Client: The target is the leucine-responsive regulatory protein from Pseudomonadota.

Target sequence: MEALDKIDRLILRTLQADGRATYDQIAEQVSLSPSAVLRRVKRLEESGVIDRYVALVRPEVIGLGLTAYLNVRLEKHTESHKRNPMDLFRASVQTWPEVVECAALTGDMDYLLRVVVADMGHYSRFIMDTLLKHPSVEDCKTSFVLDRVKATTAVPV

Starting binder sequence: MYISKKELMEMAAEKMPEILEEGELEVDGKEVELSEEEMNLFKEALALYEALKKKKEEDGGSDKYSKLMESIKNFVKQILKQVENN

Predicted complex (target, then binder):
Amino acid sequence: MEALDKIDRLILRTLQADGRATYDQIAEQVSLSPSAVLRRVKRLEESGVIDRYVALVRPEVIGLGLTAYLNVRLEKHTESHKRNPMDLFRASVQTWPEVVECAALTGDMDYLLRVVVADMGHYSRFIMDTLLKHPSVEDCKTSFVLDRVKATTAVPV
Amino acid sequence: MYISKKELMEMAAEKMPEILEEGELEVDGKEVELSEEEMNLFKEALALYEALKKKKEEDGGSDKYSKLMESIKNFVKQILKQVENN
Repeated sequence: MEALDKIDRLILRTLQADGRATYDQIAEQVSLSPSAVLRRVKRLEESGVIDRYVALVRPEVIGLGLTAYLNVRLEKHTESHKRNPMDLFRASVQTWPEVVECAALTGDMDYLLRVVVADMGHYSRFIMDTLLKHPSVEDCKTSFVLDRVKATTAVPV
Repeated sequence: MYISKKELMEMAAEKMPEILEEGELEVDGKEVELSEEEMNLFKEALALYEALKKKKEEDGGSDKYSKLMESIKNFVKQILKQVENN
């Protein structure tokens, strides 16, 4: 894969800010012909530098007004476990619509989950009926998001 | 709605008496304004804390619930601190 040049980086910045930007619009910003922009964008897509295009939805506008981060510790795998707790948890989390991100972490806790729900009642049901009932979960702790100081999908290119 | 800071602390202490032992919160009789959403959030957090406490007692005092209960207590404290700083 070739290194990104300055024009590639400008294209990526533009598209990260507006995924519906046309080749004409990008061409004007980067001082190239639209056909030259097309070729660069195609290469960035085919090489996998551009992963995918998606709409971003504001959760609060659609009634999902509570975000929380959960640190989860799993049970250690022992002879008494029928399945590896990690494998079971990783499979289960894929089915939980409330969880929009799950990352394995170094440190004292095993996973960090980002949970988006309608309100505290919804959060309570998720905790009590789903998370704490899961056989892999030893304990957890939560932090509620009070304010989204910065929330971007863009990466520095 | 308007409510005194003292009344909010009393509501919290009813469900989590240990919040009084922290000493970080300064409480006076000043009234503060809370939205309906903020008051519901406060009340529901307290209800979750009670549910977790009951579950812990049912499970023989299991440590499974302890960190989460502490998390909820800290959340309530954060709400009370925001009100205090208004």

Consultant: All structures and binding effects here are computed estimates, which experiments would have to confirm.

Client: True or false: a variant with p.Glu44Phe and p.Lys64Tyr would outperform the starting design.

Consultant: False, it is predicted to underperform badly, with no reliable binding pose. In the starting design, our template, binder Glu44 rests on target Met120 and hydrogen-bonds to the Gly121 backbone, while binder Lys64 touches Leu132 and hydrogen-bonds to its backbone. Aromatic rings may fit these spots poorly, but the two effects cannot be separated.

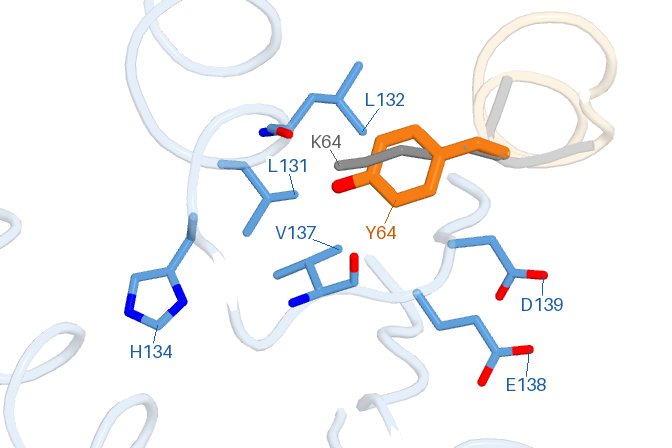
The p.Lys64Tyr change laid onto the template's pose near Leu132 and Val137, with the old side chain gray, the new one orange and target residues blue. Dashes in these pictures mark polar contacts in a single prediction; a bond that most other predictions lack is treated as absent in the text.

Client: Assess whether p.Leu68Phe with p.Phe75Met damages binding.

Consultant: It does; predicted binding suffers severely, and no dependable pose emerges. Both sit in the binder's fourth helix, where Leu68 nestles against target Ile127, Cys140 and Thr142, and Phe75 covers Met120 and Phe144. A ring at 68 might crowd the backbone hydrogen bond from that position to Cys140, though Met75 could also contribute.

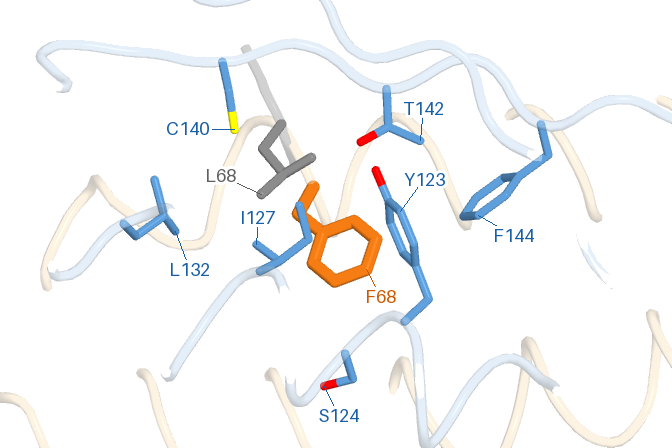
The p.Leu68Phe change, with target Ile127, Cys140 and Thr142.

Client: Rate p.Leu68Val with p.Phe75Glu: helps, hurts, or neutral?

Consultant: Hurts, heavily, in a prediction that cannot place the binder with confidence. Valine has less reach than leucine and suits helices less well, while glutamate would bring a charge to the greasy target residues Met120 and Phe144. Either could be responsible.

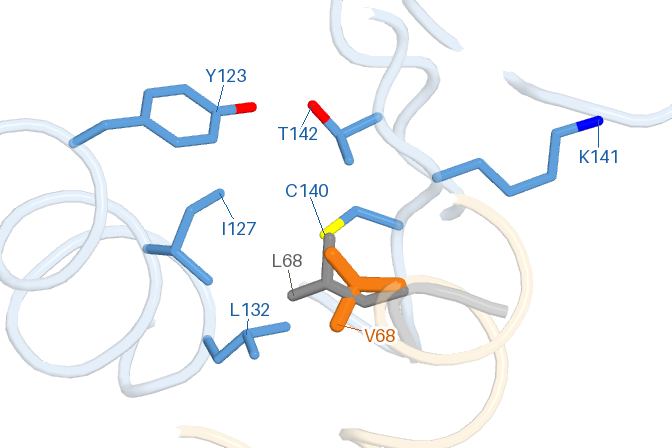
The p.Leu68Val change, with target Ile127, Cys140 and Thr142.

Client: How would you characterise the impact of p.Leu41Phe and p.Lys64His on the bound state?

Consultant: The modelled bound state is strongly destabilised, leaving the pose uncertain. Leu41, in the binder's third helix, lies against target Met120, where a ring may be awkward. Histidine at 64 is shorter than lysine and may miss the target's Leu132 backbone.

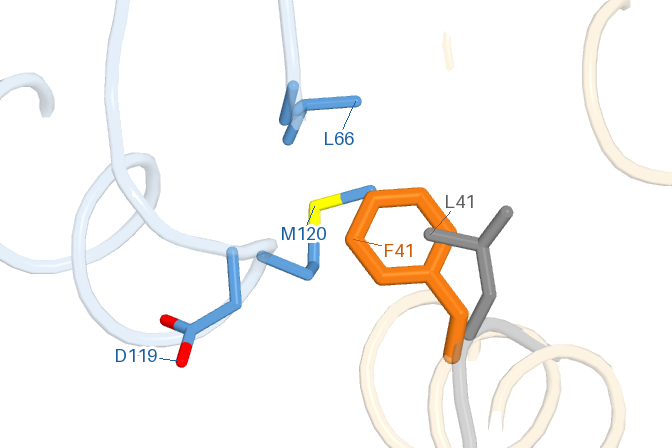
The p.Leu41Phe change laid onto the template's pose, near target Leu66, Asp119 and Met120.

Client: True or false: p.Glu44Gln with p.Leu52Ala would beat the template.

Consultant: False, the pair is predicted to fall far behind, without a trustworthy pose. Glutamine removes the binder's negative charge near target Asp119, which looks harmless. Alanine, however, gives up most of the side chain that Leu52 lays on target Met128. I suspect that loss, but cannot isolate it.

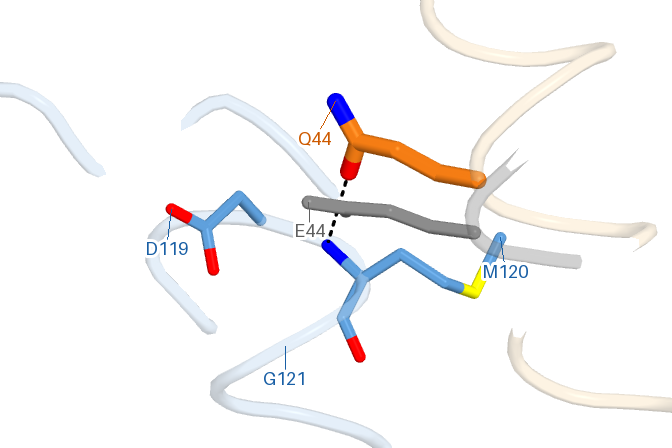
The p.Glu44Gln change, with target Asp119, Met120 and Gly121.

Client: Do p.Ser71Asn and p.Gln78Lys damage binding?

Consultant: They do; expected binding drops sharply, and the pose is unresolved. Binder Ser71 fits against Thr142 on a target strand and hydrogen-bonds to its backbone, an arrangement a longer side chain may spoil. Binder Gln78 only grazes Leu146, making it the less obvious cause.

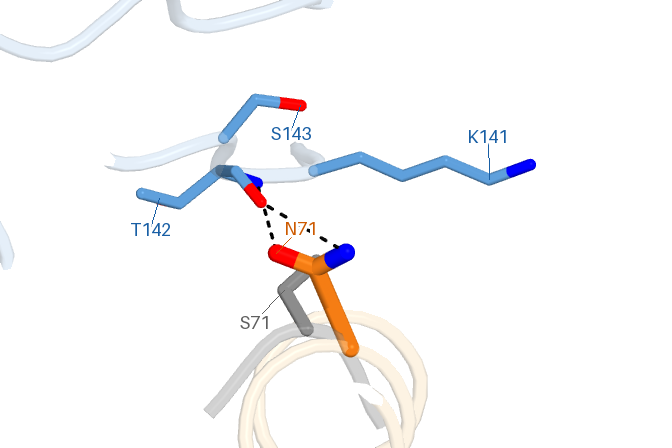
The p.Ser71Asn change, with target Lys141, Thr142 and Ser143.

Client: Does p.Glu37Asn with p.Ile72Val help, hurt, or make no difference?

Consultant: It hurts greatly in the prediction, which offers no convincing complex. Binder Glu37 has no lasting target contact, while Ile72 leans on target Phe144. Valine could loosen that packing, but the contacts do not really explain so large an effect.

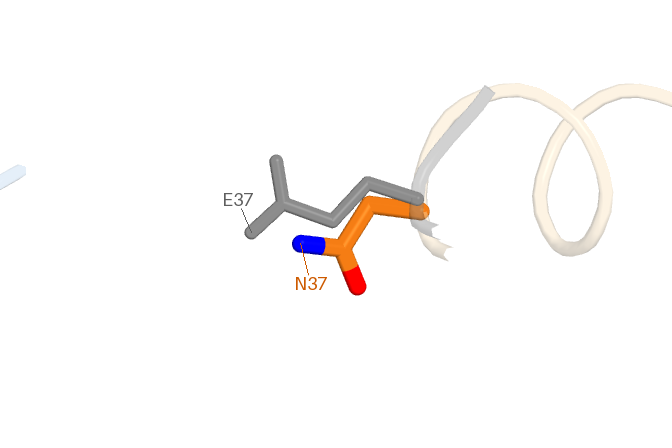
The p.Glu37Asn change laid onto the template's pose, with no target residue close enough to be drawn.

Client: What do p.Leu25Phe and p.Phe75Leu do to the bound state?

Consultant: It is predicted to be stabilised, so this variant becomes the template, carrying both changes. Binder Leu75 meets target Met120 and Phe144 just as phenylalanine did, suggesting that this hydrophobic patch does not need a ring. Position 25, in a binder loop, makes no stable target contact before or after. The contacts leave the gain unexplained, and neither change can take sole credit.

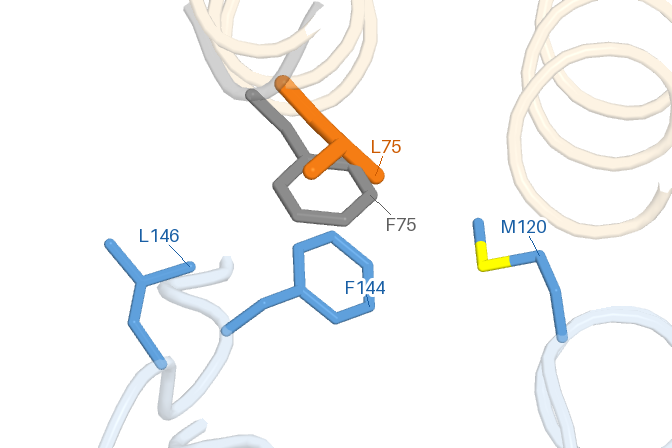
The p.Phe75Leu change, with target Met120, Phe144 and Leu146.

Client: True or false: adding p.Leu52Val and p.Lys67Ile would improve on this template.

Consultant: False, predicted binding is far weaker. Binder Val52 no longer reaches target Met128. Ile67 still touches Lys141 and escapes lysine's like-charge encounter with Arg73, but it can only rest against Asp139, where lysine formed a salt bridge. The binder also loses the Leu68 backbone bond to Cys140 and Tyr65's contact with Leu132, while Leu48 trades Met128 for Met120. Both helices seem less securely seated.

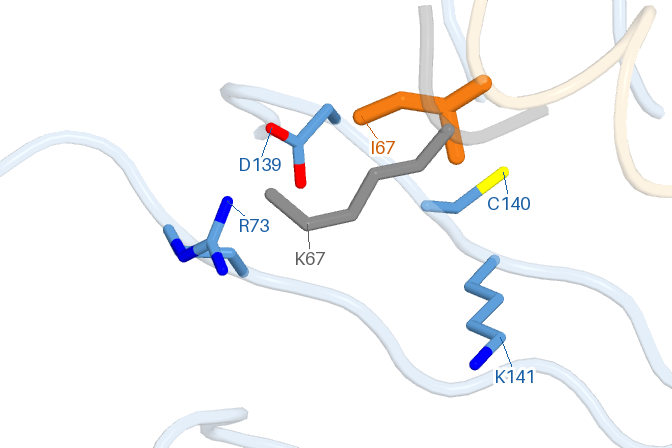
The p.Lys67Ile change, with target Arg73, Asp139 and Lys141.

Client: Assess whether p.Lys64Glu with p.Ser71Glu harms binding.

Consultant: It does; computed binding suffers badly, with no credible pose. In this template, binder Lys64 hydrogen-bonds to the backbones of target Leu132 and Val137. Glutamate cannot donate such bonds and would bring negative charge near Glu138 and Asp139. At 71, it replaces the compact serine bonded to Thr142. Both changes are plausible liabilities.

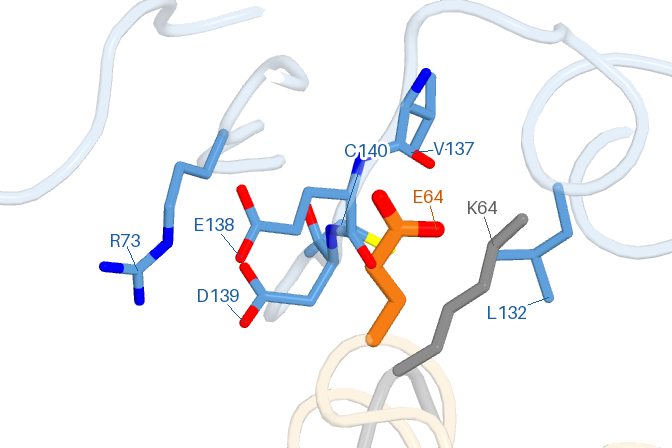
The p.Lys64Glu change laid onto the template's pose, near target Leu132, Val137, Glu138 and Asp139.

Client: How do you rate p.Leu52Tyr with p.Leu75Ile?

Consultant: The pair is predicted to hurt substantially, and the binder's placement becomes unreliable. Tyrosine puts a large ring and a hydroxyl where leucine met target Met128. Isoleucine branches nearer the backbone than leucine, which may alter the fit against Met120 and Phe144. Shape could matter at either site.

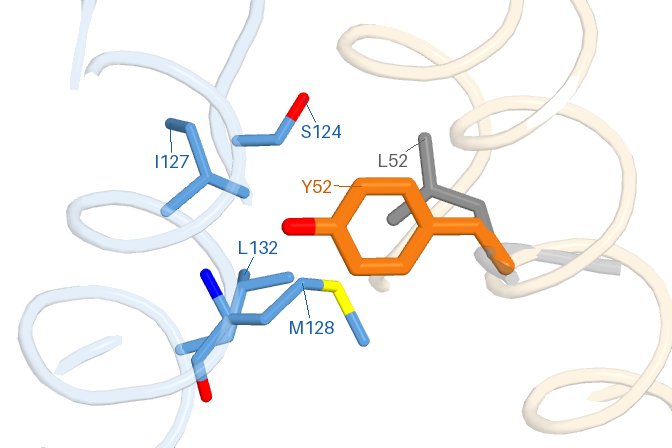
The p.Leu52Tyr change laid onto the template's pose, near target Ser124, Ile127, Met128 and Leu132.

Client: How would you describe the bound state with p.Lys67Phe and p.Leu68Phe?

Consultant: Greatly destabilised in the model, with no well-defined pose. Phe67 cannot keep the salt bridge to target Asp139, and Phe68 adds bulk beside Cys140 and Thr142. This echoes the earlier variants at both positions, although each had a second change.

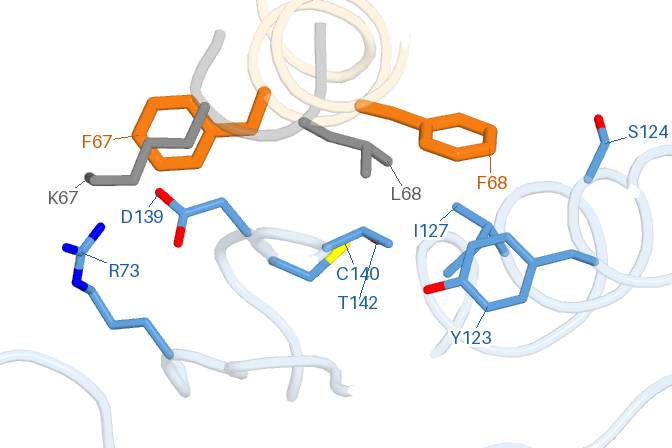
The p.Lys67Phe and p.Leu68Phe changes, with target Arg73, Ile127, Asp139, Cys140 and Thr142.

Client: True or false: p.Leu48Phe with p.Leu52Arg would outperform the template.

Consultant: False, it is expected to underperform by a wide margin. The binder shifts. Leu48 lay against target Tyr123, Ser124 and Met128, whereas Phe48 sits on Met120, Gly121 and Ser124. Arg52 merely brushes Ser124 and Met128, perhaps because its charge suits methionine poorly. Binder Glu44 gains a bond to the Met120 backbone but approaches the like-charged Asp119. Meanwhile, Leu41 leaves Met120, and both the Lys64 bond and Tyr65 contact to Leu132 disappear.

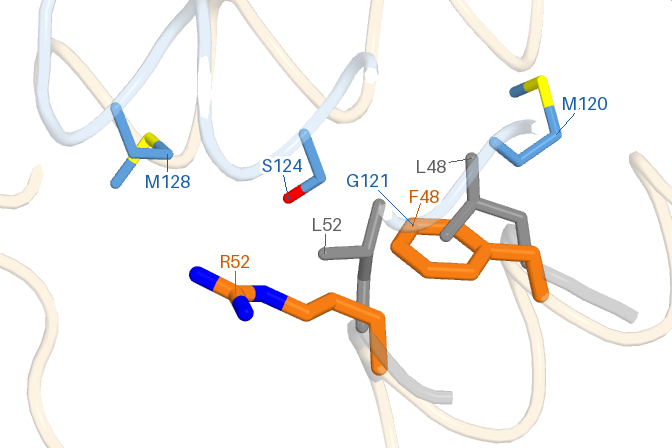
The p.Leu48Phe and p.Leu52Arg changes, with the old binder laid onto the new pose, beside target Met120, Gly121, Ser124 and Met128.

Client: Is binding damaged by p.Glu44Gly with p.Leu48Phe?

Consultant: It isn't; predicted binding improves, and both changes enter the template. Binder Phe48 keeps leucine's contacts with target Tyr123, Ser124 and Met128 and extends to Met120 and Ile127. Gly44 hardly touches Met120, where glutamate used to rest. Binder Leu41 and Leu75 also release Met120, and Leu68 releases Ile127, so the ring appears to take over that surface. Since Phe48 features in the previous variant too, its setting evidently matters: keeping Leu52, making room with Gly44, or both.

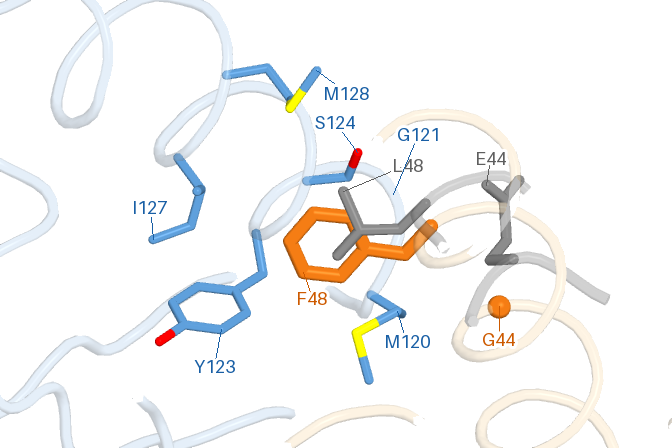
The p.Leu48Phe and p.Glu44Gly changes, with target Met120, Tyr123, Ser124, Ile127 and Met128.

Client: Rate p.Asp59Glu with p.Ile72Met: helps, hurts, or neutral?

Consultant: Roughly neutral in the prediction, so the template stays. Binder position 59 has no persistent target contact either way, and Met72 meets target Phe144 as isoleucine did, suggesting some tolerance for another sizeable hydrophobic residue. Binder Leu68 gains Leu132 but loses its backbone bond to Cys140, and Phe48 loses Met120 and Tyr123, with little net effect.

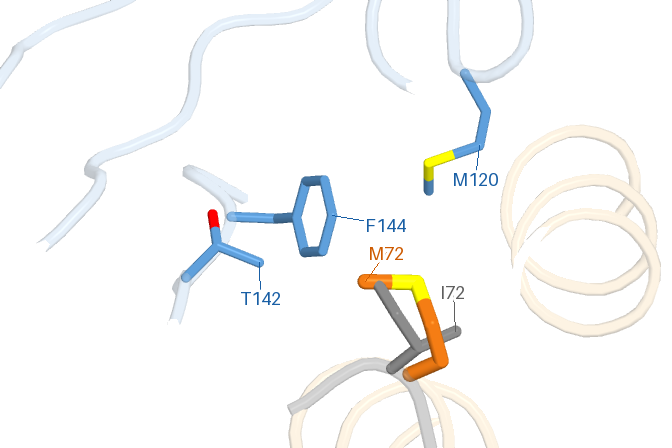
The p.Ile72Met change, with target Met120, Thr142 and Phe144.

Client: What is the impact of p.Phe48Ala and p.Leu52Val on the bound state?

Consultant: It is predicted to be plainly destabilised. Binder Ala48 only skims target Met120 and Ser124, vacating the broad surface the ring covered. Val52 does keep the Met128 contact here, which points towards the missing ring without proving it. Binder Leu41 returns to Met120, and Leu68 trades Cys140 and Thr142 for Tyr123 and Ile127, losing its backbone bond.

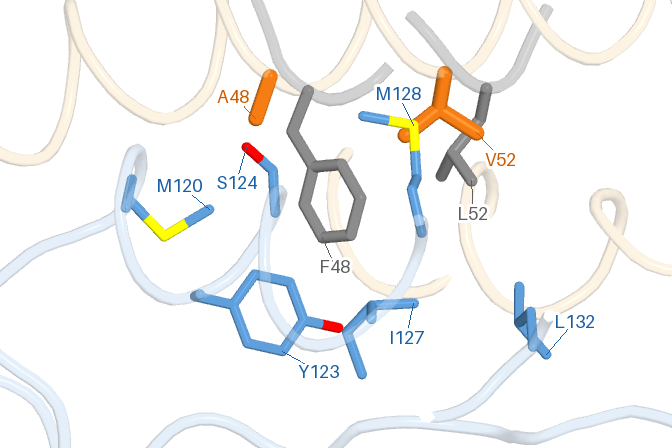
The p.Phe48Ala and p.Leu52Val changes, with target Met120, Tyr123, Ser124, Ile127 and Met128.

Client: Which design comes out best overall?

Consultant: The one carrying p.Leu25Phe, p.Glu44Gly, p.Leu48Phe and p.Phe75Leu. It is predicted to bind far better than the starting design, with a confidently modelled interface.

Final binder sequence: MYISKKELMEMAAEKMPEILEEGEFEVDGKEVELSEEEMNLFKGALAFYEALKKKKEEDGGSDKYSKLMESIKNLVKQILKQVENN

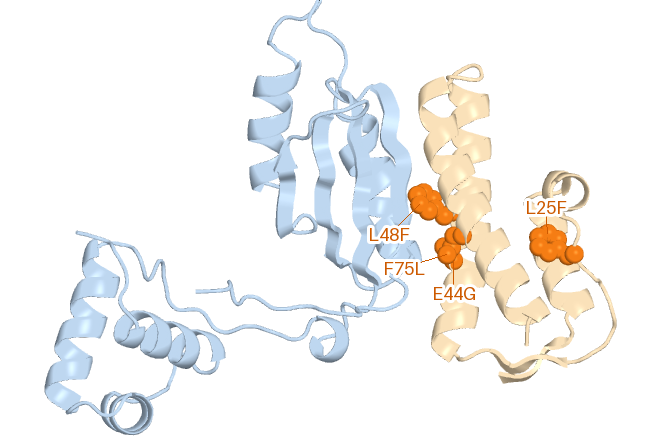
The whole final complex, with the target pale blue, the binder pale orange and side chains that differ from the start as orange spheres.

Client: So what does this target want from a binder?

Consultant: The predictions favor hydrophobic cover for its helical surface from Met120 to Met128. The binder supplies this with phenylalanine at 48, alongside glycine at 44, while Leu52 and Lys55 lie against Met128.

Along the neighbouring loop and strand, they favor Lys64 bonding to the target's Leu132 backbone, Tyr65 against Leu132, and Lys67 pairing with Asp139. Leucine at 68 fits against Cys140 and Thr142, and a small serine at 71 bonds to the Thr142 backbone. Target Phe144 is best served by aliphatic side chains: isoleucine or methionine at 72, and leucine at 75.

They disfavor replacing either lysine at 64 or 67, shrinking 48, swapping leucine at 52 or 68 for smaller or bulkier residues, enlarging 71, and putting charge at 52 or 75. Because every variant pairs two changes, these preferences for individual positions remain inferences.